# Editing a minibinder against a PaaI family thioesterase

The surface that the binder covers takes in the end of a helix, part of a strand and several loops of the target, a PaaI family thioesterase from Alphaproteobacteria. The binder is a 76-residue miniprotein. All structures here are computed, and the effect of each change is inferred from the modelled interface rather than measured.

Target sequence: MTLTIEGLKADGWRELRSSGFTSAIGQVLFRTDRGGLEAGFIAPEGIGNDNAEGDMVHGGALMTFADIVLGFAASKAAQIAYCVTVQMNYQFAGSARIGQFVSCKAEVVRQTRSLVFMRGLIRVGDQDIGAVDALFKPIRSQ

Starting binder: SPDTAEDIDLPDDATDDEVEALLDKLEDKLAAARKRYKEAKGDPKRRKRLKKLINRLKDQIGAVMFFTGYDRRKRR

Folding the sequences together gives this model.
């Protein structure tokens, strides 16, 4: 079965509204259930790294995906439209290939008034390819 | 309490009508909070609480539009 954006939307995934650099890695989709927010994208042509085969997703694109997912989840947890990244640590444990569905289930570790502590596992299928922890600061009205 | 903000409870599959209803409710609460702020002249403790409520309500309105992609200027 070929995974498509249309098929994902039929399964309840919604397009994450994005602009600017957020859309550079492709269309991110998300859904929320009792277990929290999950997001993913189908790795598009043009985000490969410089390896000989050119079909492995660039590590920078995976970091961008992690920042988008965990940031969106942090914004939902804080109920603030924008949260800025203060810190992110990404452990590269495996690779993704162009055409694969890369996903992450976001976990809120702790929320304070000024900071949201986030983590997640980056996955392809049933394989964990990255571990991420991150810290976001909500931008509140004054 | 009328001087404190409630958390947003909006499912991912909320319809445009449900989003609009939530935004109307938040706008009404914001208007009421601003009126109470004006009426609380001479009560700095209450004004401080109302200012926090006003800011929270403004942030919640922005957050609802951000999460849903809903834009009231386009929908009317």
């Amino acid at each position: 079965m070929t995974l498509t954006i249309e098929g994902l939307k039929a399964d309840g995934w919604r397009e994450l509204r994005s602009s600017g650099f957020t859309s550079a890695i492709g269309q991110v989709l998300f859904r929320t259930d009792r277990g929290g927010l999950e997001a993913g994208f189908i790795a598009p042509e043009g985000i490969g790294n410089d390896n000989a085969e050119g079909d492995m997703v660039h590590g920078g694109a995976l970091m961008t995906f992690a920042d988008i997912v965990l940031g969106f989840a942090a914004s939902k947890a804080a109920q603030i439209a924008y949260c800025v990244t203060v810190q992110m640590n990404y452990q590269f444990a495996g690779s993704a290939r162009i055409g694969q569905f890369v996903s992450c289930k976001a976990e809120v570790v702790r929320q304070t008034r000024s900071l949201v502590f986030m983590r997640g596992l980056i996955r392809v299928g049933d394989q964990d390819i990255g571990a991420v922890d991150a810290l976001f600061k909500p931008i509140r009205s004054q | 309490s009328p001087d404190t903000a409630e958390d947003i409870d909006l499912p991912d599959d909320a319809t445009d009508d449900e989003v609009e209803a939530l935004l109307d409710k938040l706008e009404d609460k914001l208007a009421a909070a601003r009126k109470r702020y004006k009426e609380a002249k001479g009560d700095p403790k209450r004004r401080k609480r109302l200012k926090k409520l006003i800011n929270r309500l403004k942030d919640q309105i922005g957050a609802v539009m951000f999460f849903t992609g809903y834009d009231r200027r386009k929908r009317r």

At the start, binder residues I8 and D12, in an early loop, hydrogen-bond to target Q79 and to target R14 and T32, respectively. The binder's second helix runs from target R140, S141 and Q142, past Q79 and I80, to F72. Each round applies edits to the incumbent, the best design so far, and is judged against it. Edits always name binder residues.

Round 1. D7R + D12H is predicted to improve binding. In the binder's loop, D7 only grazes target Q79, whereas the longer R7 lies against it and hydrogen-bonds to the backbone of A77. Binder H12 gives up the aspartate's salt bridge to target K76, keeps hydrogen bonds to R14 and T32, and adds one to the backbone of target G12. Its ring also rests on target R14, F30 and R31, which may repay the lost charge pair. Either edit could supply the gain, and both are carried forward.

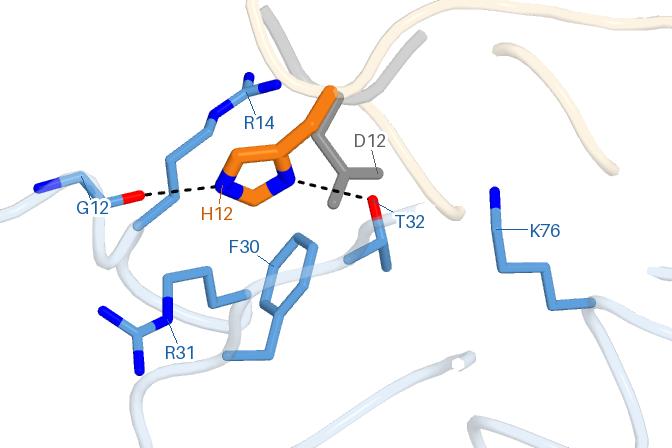
D12H beside target G12, R14, F30, R31, T32 and K76, with the old side chain gray, the new one orange and target residues blue. These views use one predicted model apiece and draw its polar contacts as dashes; the description keeps to bonds found in a majority of the models.

Round 2. I8L + F67M is predicted to impair binding. Binder L8 meets target Q79 just as isoleucine does, through a backbone hydrogen bond and packing. On the second helix, F67 covers target F72, S75 and K76, but M67 reaches only F72 and K76. Binder H12 also loses a hydrogen bond to target T32. These losses may explain the decline, though the edits cannot be separated. The incumbent stays.

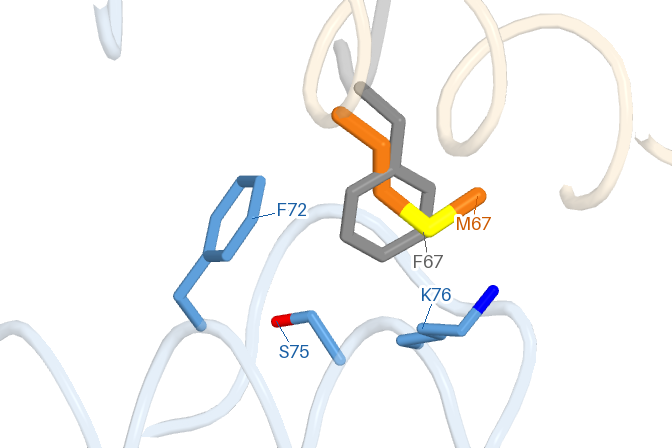
F67M with target F72, S75 and K76.

Round 3. N55T + R56S + Q60F is predicted to destabilize the complex severely, and no reliable pose emerges. In the incumbent's second helix, N55 rests on target S141 and Q142, R56 hydrogen-bonds to Q79 and the backbone of A78, and Q60 also bonds to Q79. Serine probably lacks arginine's reach, and a phenylalanine side chain cannot replace glutamine's hydrogen bond. All three edits are discarded.

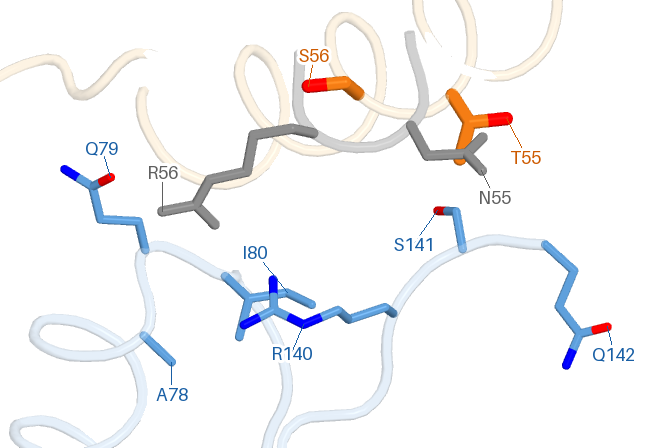
N55T and R56S near target A78, Q79, I80, R140, S141 and Q142.

Round 4. With H12S + F66D, binding is predicted to be greatly impaired, and the binder's placement becomes uncertain. Serine removes the ring that lies on target R14, F30 and R31. Aspartate puts a charge where binder F66, late in the second helix, packs against nonpolar target F72 and A81. Either could be costly, and neither is kept.

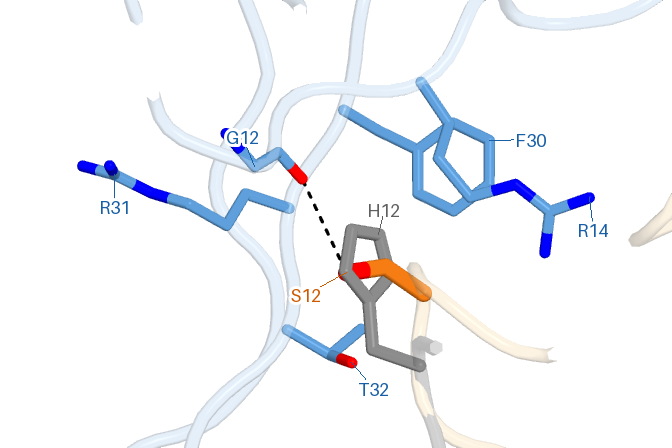
H12S with target G12, R14, F30, R31 and T32.

Round 5. I8T + G69L is predicted to impair binding sharply, leaving no trustworthy pose. Threonine makes binder position 8 smaller and more polar where it packs on target Q79. G69, in the loop after the second helix, only brushes target R17, and leucine may crowd that spot or restrict the backbone. The contacts do not settle the cause, and the incumbent stands.

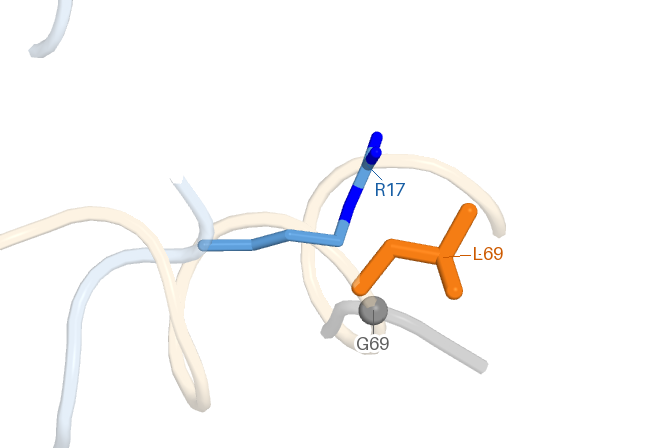
G69L near target R17, with the variant laid onto the incumbent's pose.

Round 6. I8L + R56V + Q60L is predicted to destabilize the complex greatly, and the model cannot place the binder with confidence. L8 preserved its contacts in round 2, so suspicion falls on the helix edits. Valine and leucine side chains cannot make the hydrogen bonds that binder R56 and Q60 offer target A78 and Q79, which may leave polar groups without partners. The variant is dropped.

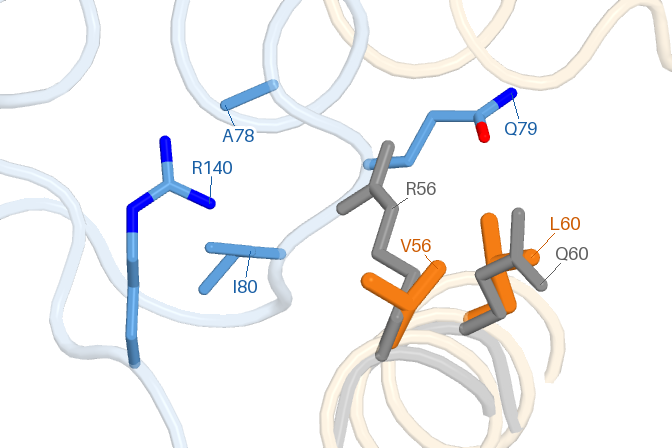
R56V and Q60L, overlaid on the incumbent's pose, near target A78, Q79, I80 and R140.

Round 7. For Q60R + F67Y, the prediction is a severe impairment of binding, with no dependable pose. Arginine can donate hydrogen bonds, but it is longer than binder Q60 and charged, so it may fit target Q79 poorly. Tyrosine adds a hydroxyl to the ring lying on target F72, S75 and K76, where it might lack room or a partner. Neither edit is adopted.

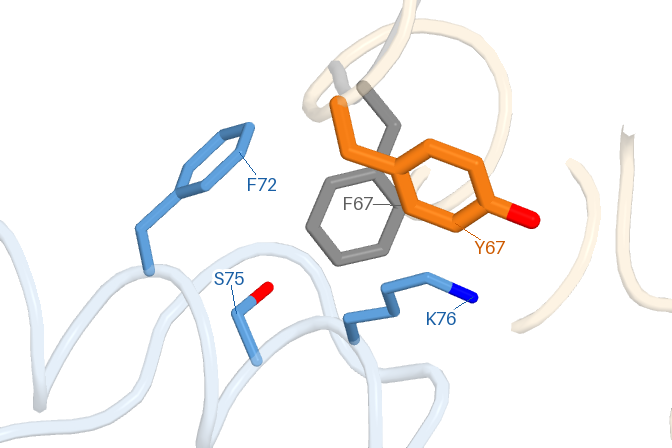
F67Y beside target F72, S75 and K76.

Round 8. I8T + D59L is predicted to destabilize the complex heavily, and the pose is left unresolved. Binder D59, on the second helix, packs against target I80, R140 and S141 and hydrogen-bonds to both the side chain and backbone of S141. Leucine has a similar shape but no polar atoms in its side chain, and it removes a negative charge near R140. That is a plausible cause, although threonine at position 8 may also contribute, as in round 5. The incumbent is retained.

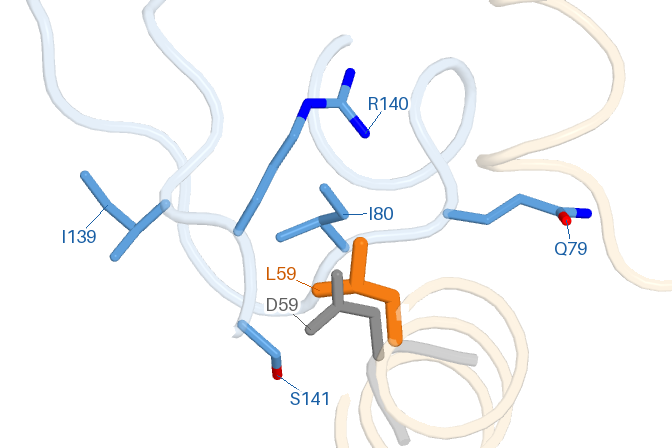
D59L, superposed on the incumbent's pose, with target Q79, I80, I139, R140 and S141.

Round 9. I8V + A63W + F67M is predicted to improve binding greatly. On the second helix, the small A63 touches target Q79 and I80. W63 keeps both contacts, extends to K76 and hydrogen-bonds to the backbone of S75, as suits a broad ring bearing an NH donor. Binder M67 now touches only target F72, and V8 keeps its backbone bond to Q79 but loses its packing. Because those two edits shed contacts, tryptophan is the likeliest source of the gain, though it is not tested alone. All three edits pass into the new incumbent.

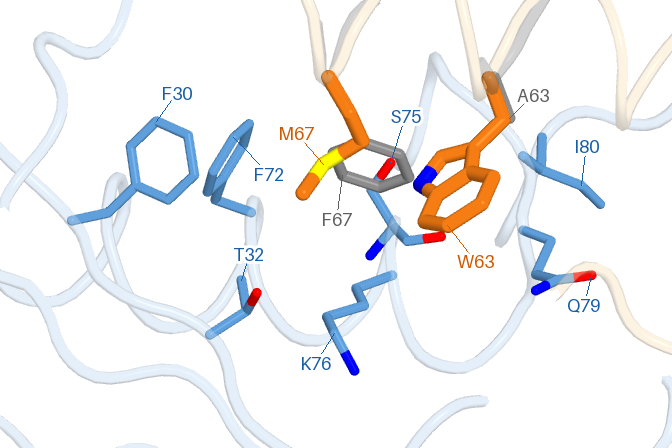
A63W and F67M among target F30, T32, F72, S75, K76, Q79 and I80.

Round 10. H12K + F66Y is predicted to impair binding severely, and no convincing pose is found. Binder H12 now lies against target R14, F30, R31 and T32 and hydrogen-bonds to G12, R14 and T32. Lysine replaces its compact ring with a flexible, positive chain close to two target arginines, which could be unfavorable. Tyrosine adds a hydroxyl beside target F72 and A81. This pair alone cannot show which matters more, and both are set aside.

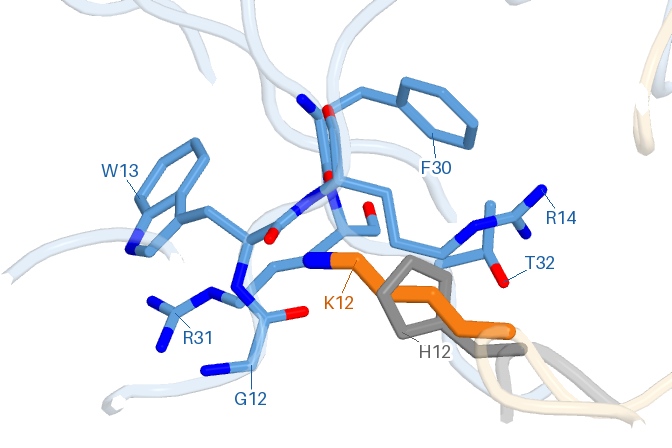
H12K, placed on the incumbent's pose, with target G12, W13, R14, F30, R31 and T32.

Round 11. R7P + W63A is predicted to destabilize the complex substantially. Binder P7 loses the hydrogen bond to target A77 and scarcely reaches Q79. A63 still touches target Q79 and I80 but loses K76 and the bond to S75. New packing by binder F66 on target S75, and by M67 on K76, evidently does not compensate. The result fits an important role for tryptophan, but proline may share the responsibility. R7 and W63 remain.

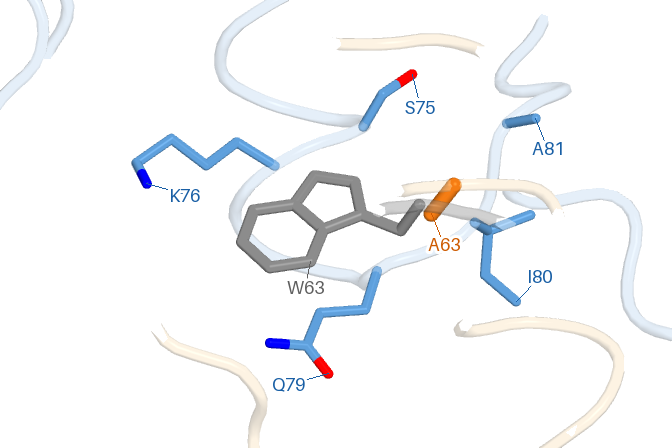
W63A with target S75, K76, Q79, I80 and A81.

Round 12. N55T + G69D is predicted to impair binding greatly, with the binder's position left in doubt. Threonine branches close to the backbone and may suit the helix less well where binder N55 meets target S141 and Q142. G69 now makes a backbone hydrogen bond to target R17. Aspartate might seem a natural partner for that arginine, but it could disturb a loop shape that glycine permits. Neither edit is kept.

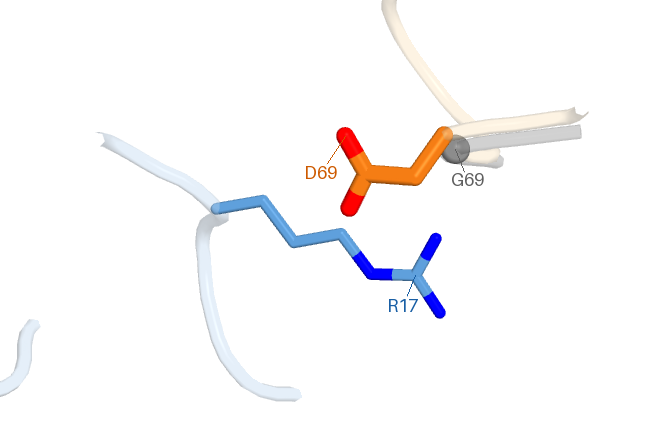
G69D near target R17, with the variant set onto the incumbent's pose.

Round 13. N55Q + F66Y is predicted to leave binding essentially unchanged. Binder Q55 trades packing on target Q142 for R140, stays on S141 and gains a hydrogen bond to its backbone. Y66 covers target F72 and A81 as phenylalanine does. Elsewhere, binder K58 meets target S141, while binder K52 approaches the like-charged target R113, perhaps offsetting the gains. Tyrosine's acceptability here points to H12K as the likelier problem in round 10. The incumbent holds.

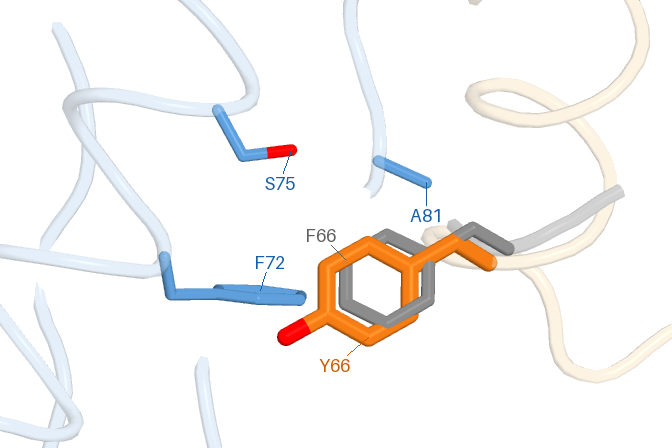
F66Y with target F72, S75 and A81.

Round 14. With G62A + M67E, the complex is predicted to be strongly destabilized, and no credible pose remains. Binder G62, in the second helix, just skims target A81, so even a methyl group might crowd it. Glutamate places a charge where binder M67 lies on the ring of target F72, and burying that charge would probably be costly. Both edits are discarded.

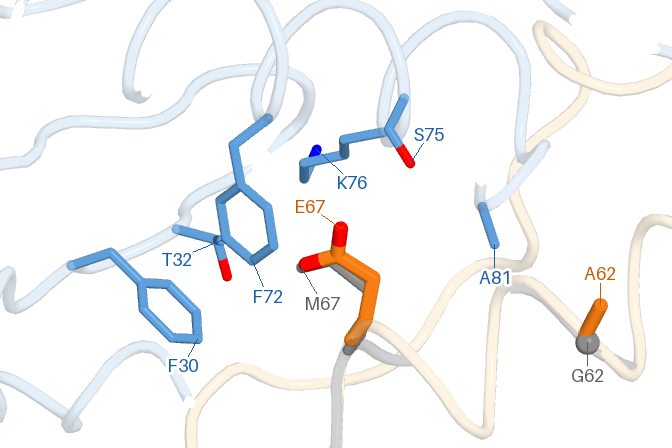
M67E and G62A, laid onto the incumbent's pose, near target F30, T32, F72, S75, K76 and A81.

Round 15. D59I + Q60M is predicted to impair binding drastically, and the model reaches no confident arrangement. The edits remove the polar groups through which binder D59 bonds to target S141 and binder Q60 to target Q79. Together with rounds 3, 6 and 8, this suggests that hydrophobic bulk is a poor substitute for hydrogen bonding along this part of the helix. The incumbent is unchanged.

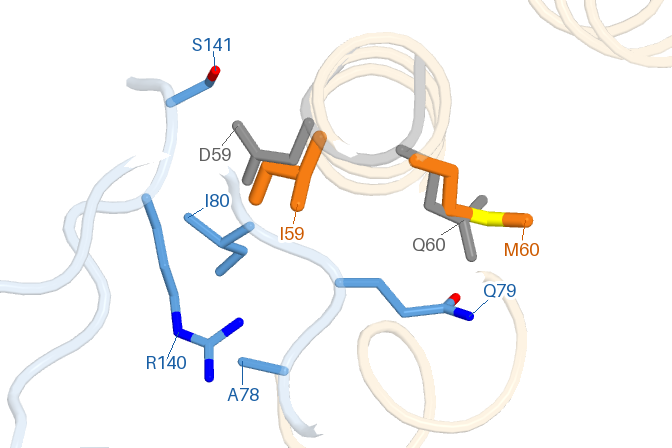
D59I and Q60M, overlaid on the incumbent's pose, with target A78, Q79, I80, R140 and S141.

Round 16. R56M + F66L is predicted to destabilize the complex. Methionine removes a positive charge near target R140, but it also loses the bond to the A78 backbone and makes no lasting target contact. Binder L66 still packs on target F72 and A81, though with a smaller, nonaromatic side chain. The lost hydrogen bond is the clearer change, but either edit may contribute, and neither is retained.

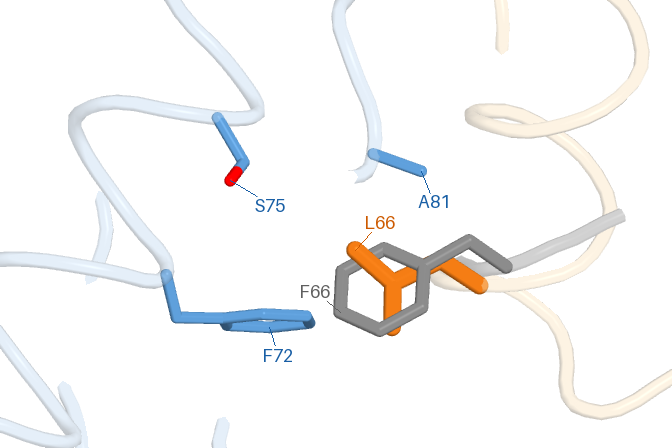
F66L beside target F72, S75 and A81.

Round 17. R7W + H12N + G69N is predicted to impair binding. Binder W7 rests on target A77 and Q79 without arginine's hydrogen bond. N12 reproduces histidine's bonds to target G12, R14 and T32 but loses its packing, suggesting that the ring offers more than polar atoms. N69 touches target R17 without the former backbone bond, so position 69 can accommodate a side chain, although possibly at a price. The incumbent stays.

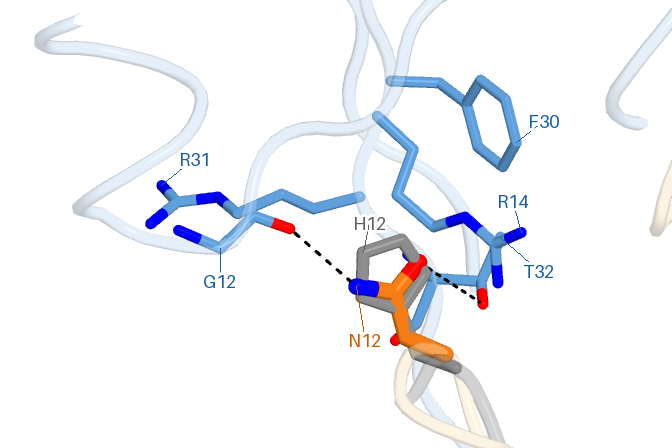
H12N with target G12, R14, F30, R31 and T32.

The best design overall is the incumbent from round 9, carrying D7R + I8V + D12H + A63W + F67M. It has a confidently modelled interface and is predicted to bind far better than the starting design.

Final binder: SPDTAERVDLPHDATDDEVEALLDKLEDKLAAARKRYKEAKGDPKRRKRLKKLINRLKDQIGWVMFMTGYDRRKRR

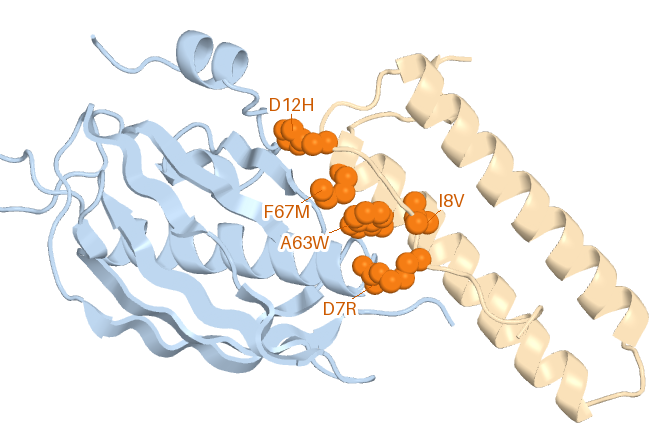
The whole final complex, with the target pale blue, the binder pale orange and side chains that differ from the start shown as orange spheres.

The predictions favor a binder that holds this target with both loop and helix, although every position was edited in combination with others. In the loop, they favor arginine at 7 to reach the target's A77 backbone, valine or isoleucine at 8 with a backbone bond to Q79, and histidine at 12 to combine hydrogen bonding with packing around target R14, F30 and T32.

Along the helix, they favor polar side chains first: an amide at 55 beside target S141, arginine at 56 for A78, aspartate at 59 for S141 and glutamine at 60 for Q79. Larger hydrophobic residues follow, with tryptophan at 63 spanning target S75, K76, Q79 and I80, phenylalanine or tyrosine at 66 against F72 and A81, and methionine at 67, in tryptophan's company, against F72. Glycine remains the safest choice at 62 and 69. The predictions weigh against nonpolar replacements at 56, 59 and 60, acidic residues facing target F72, threonine at 8 or 55, and giving up the ring at 12 or 63.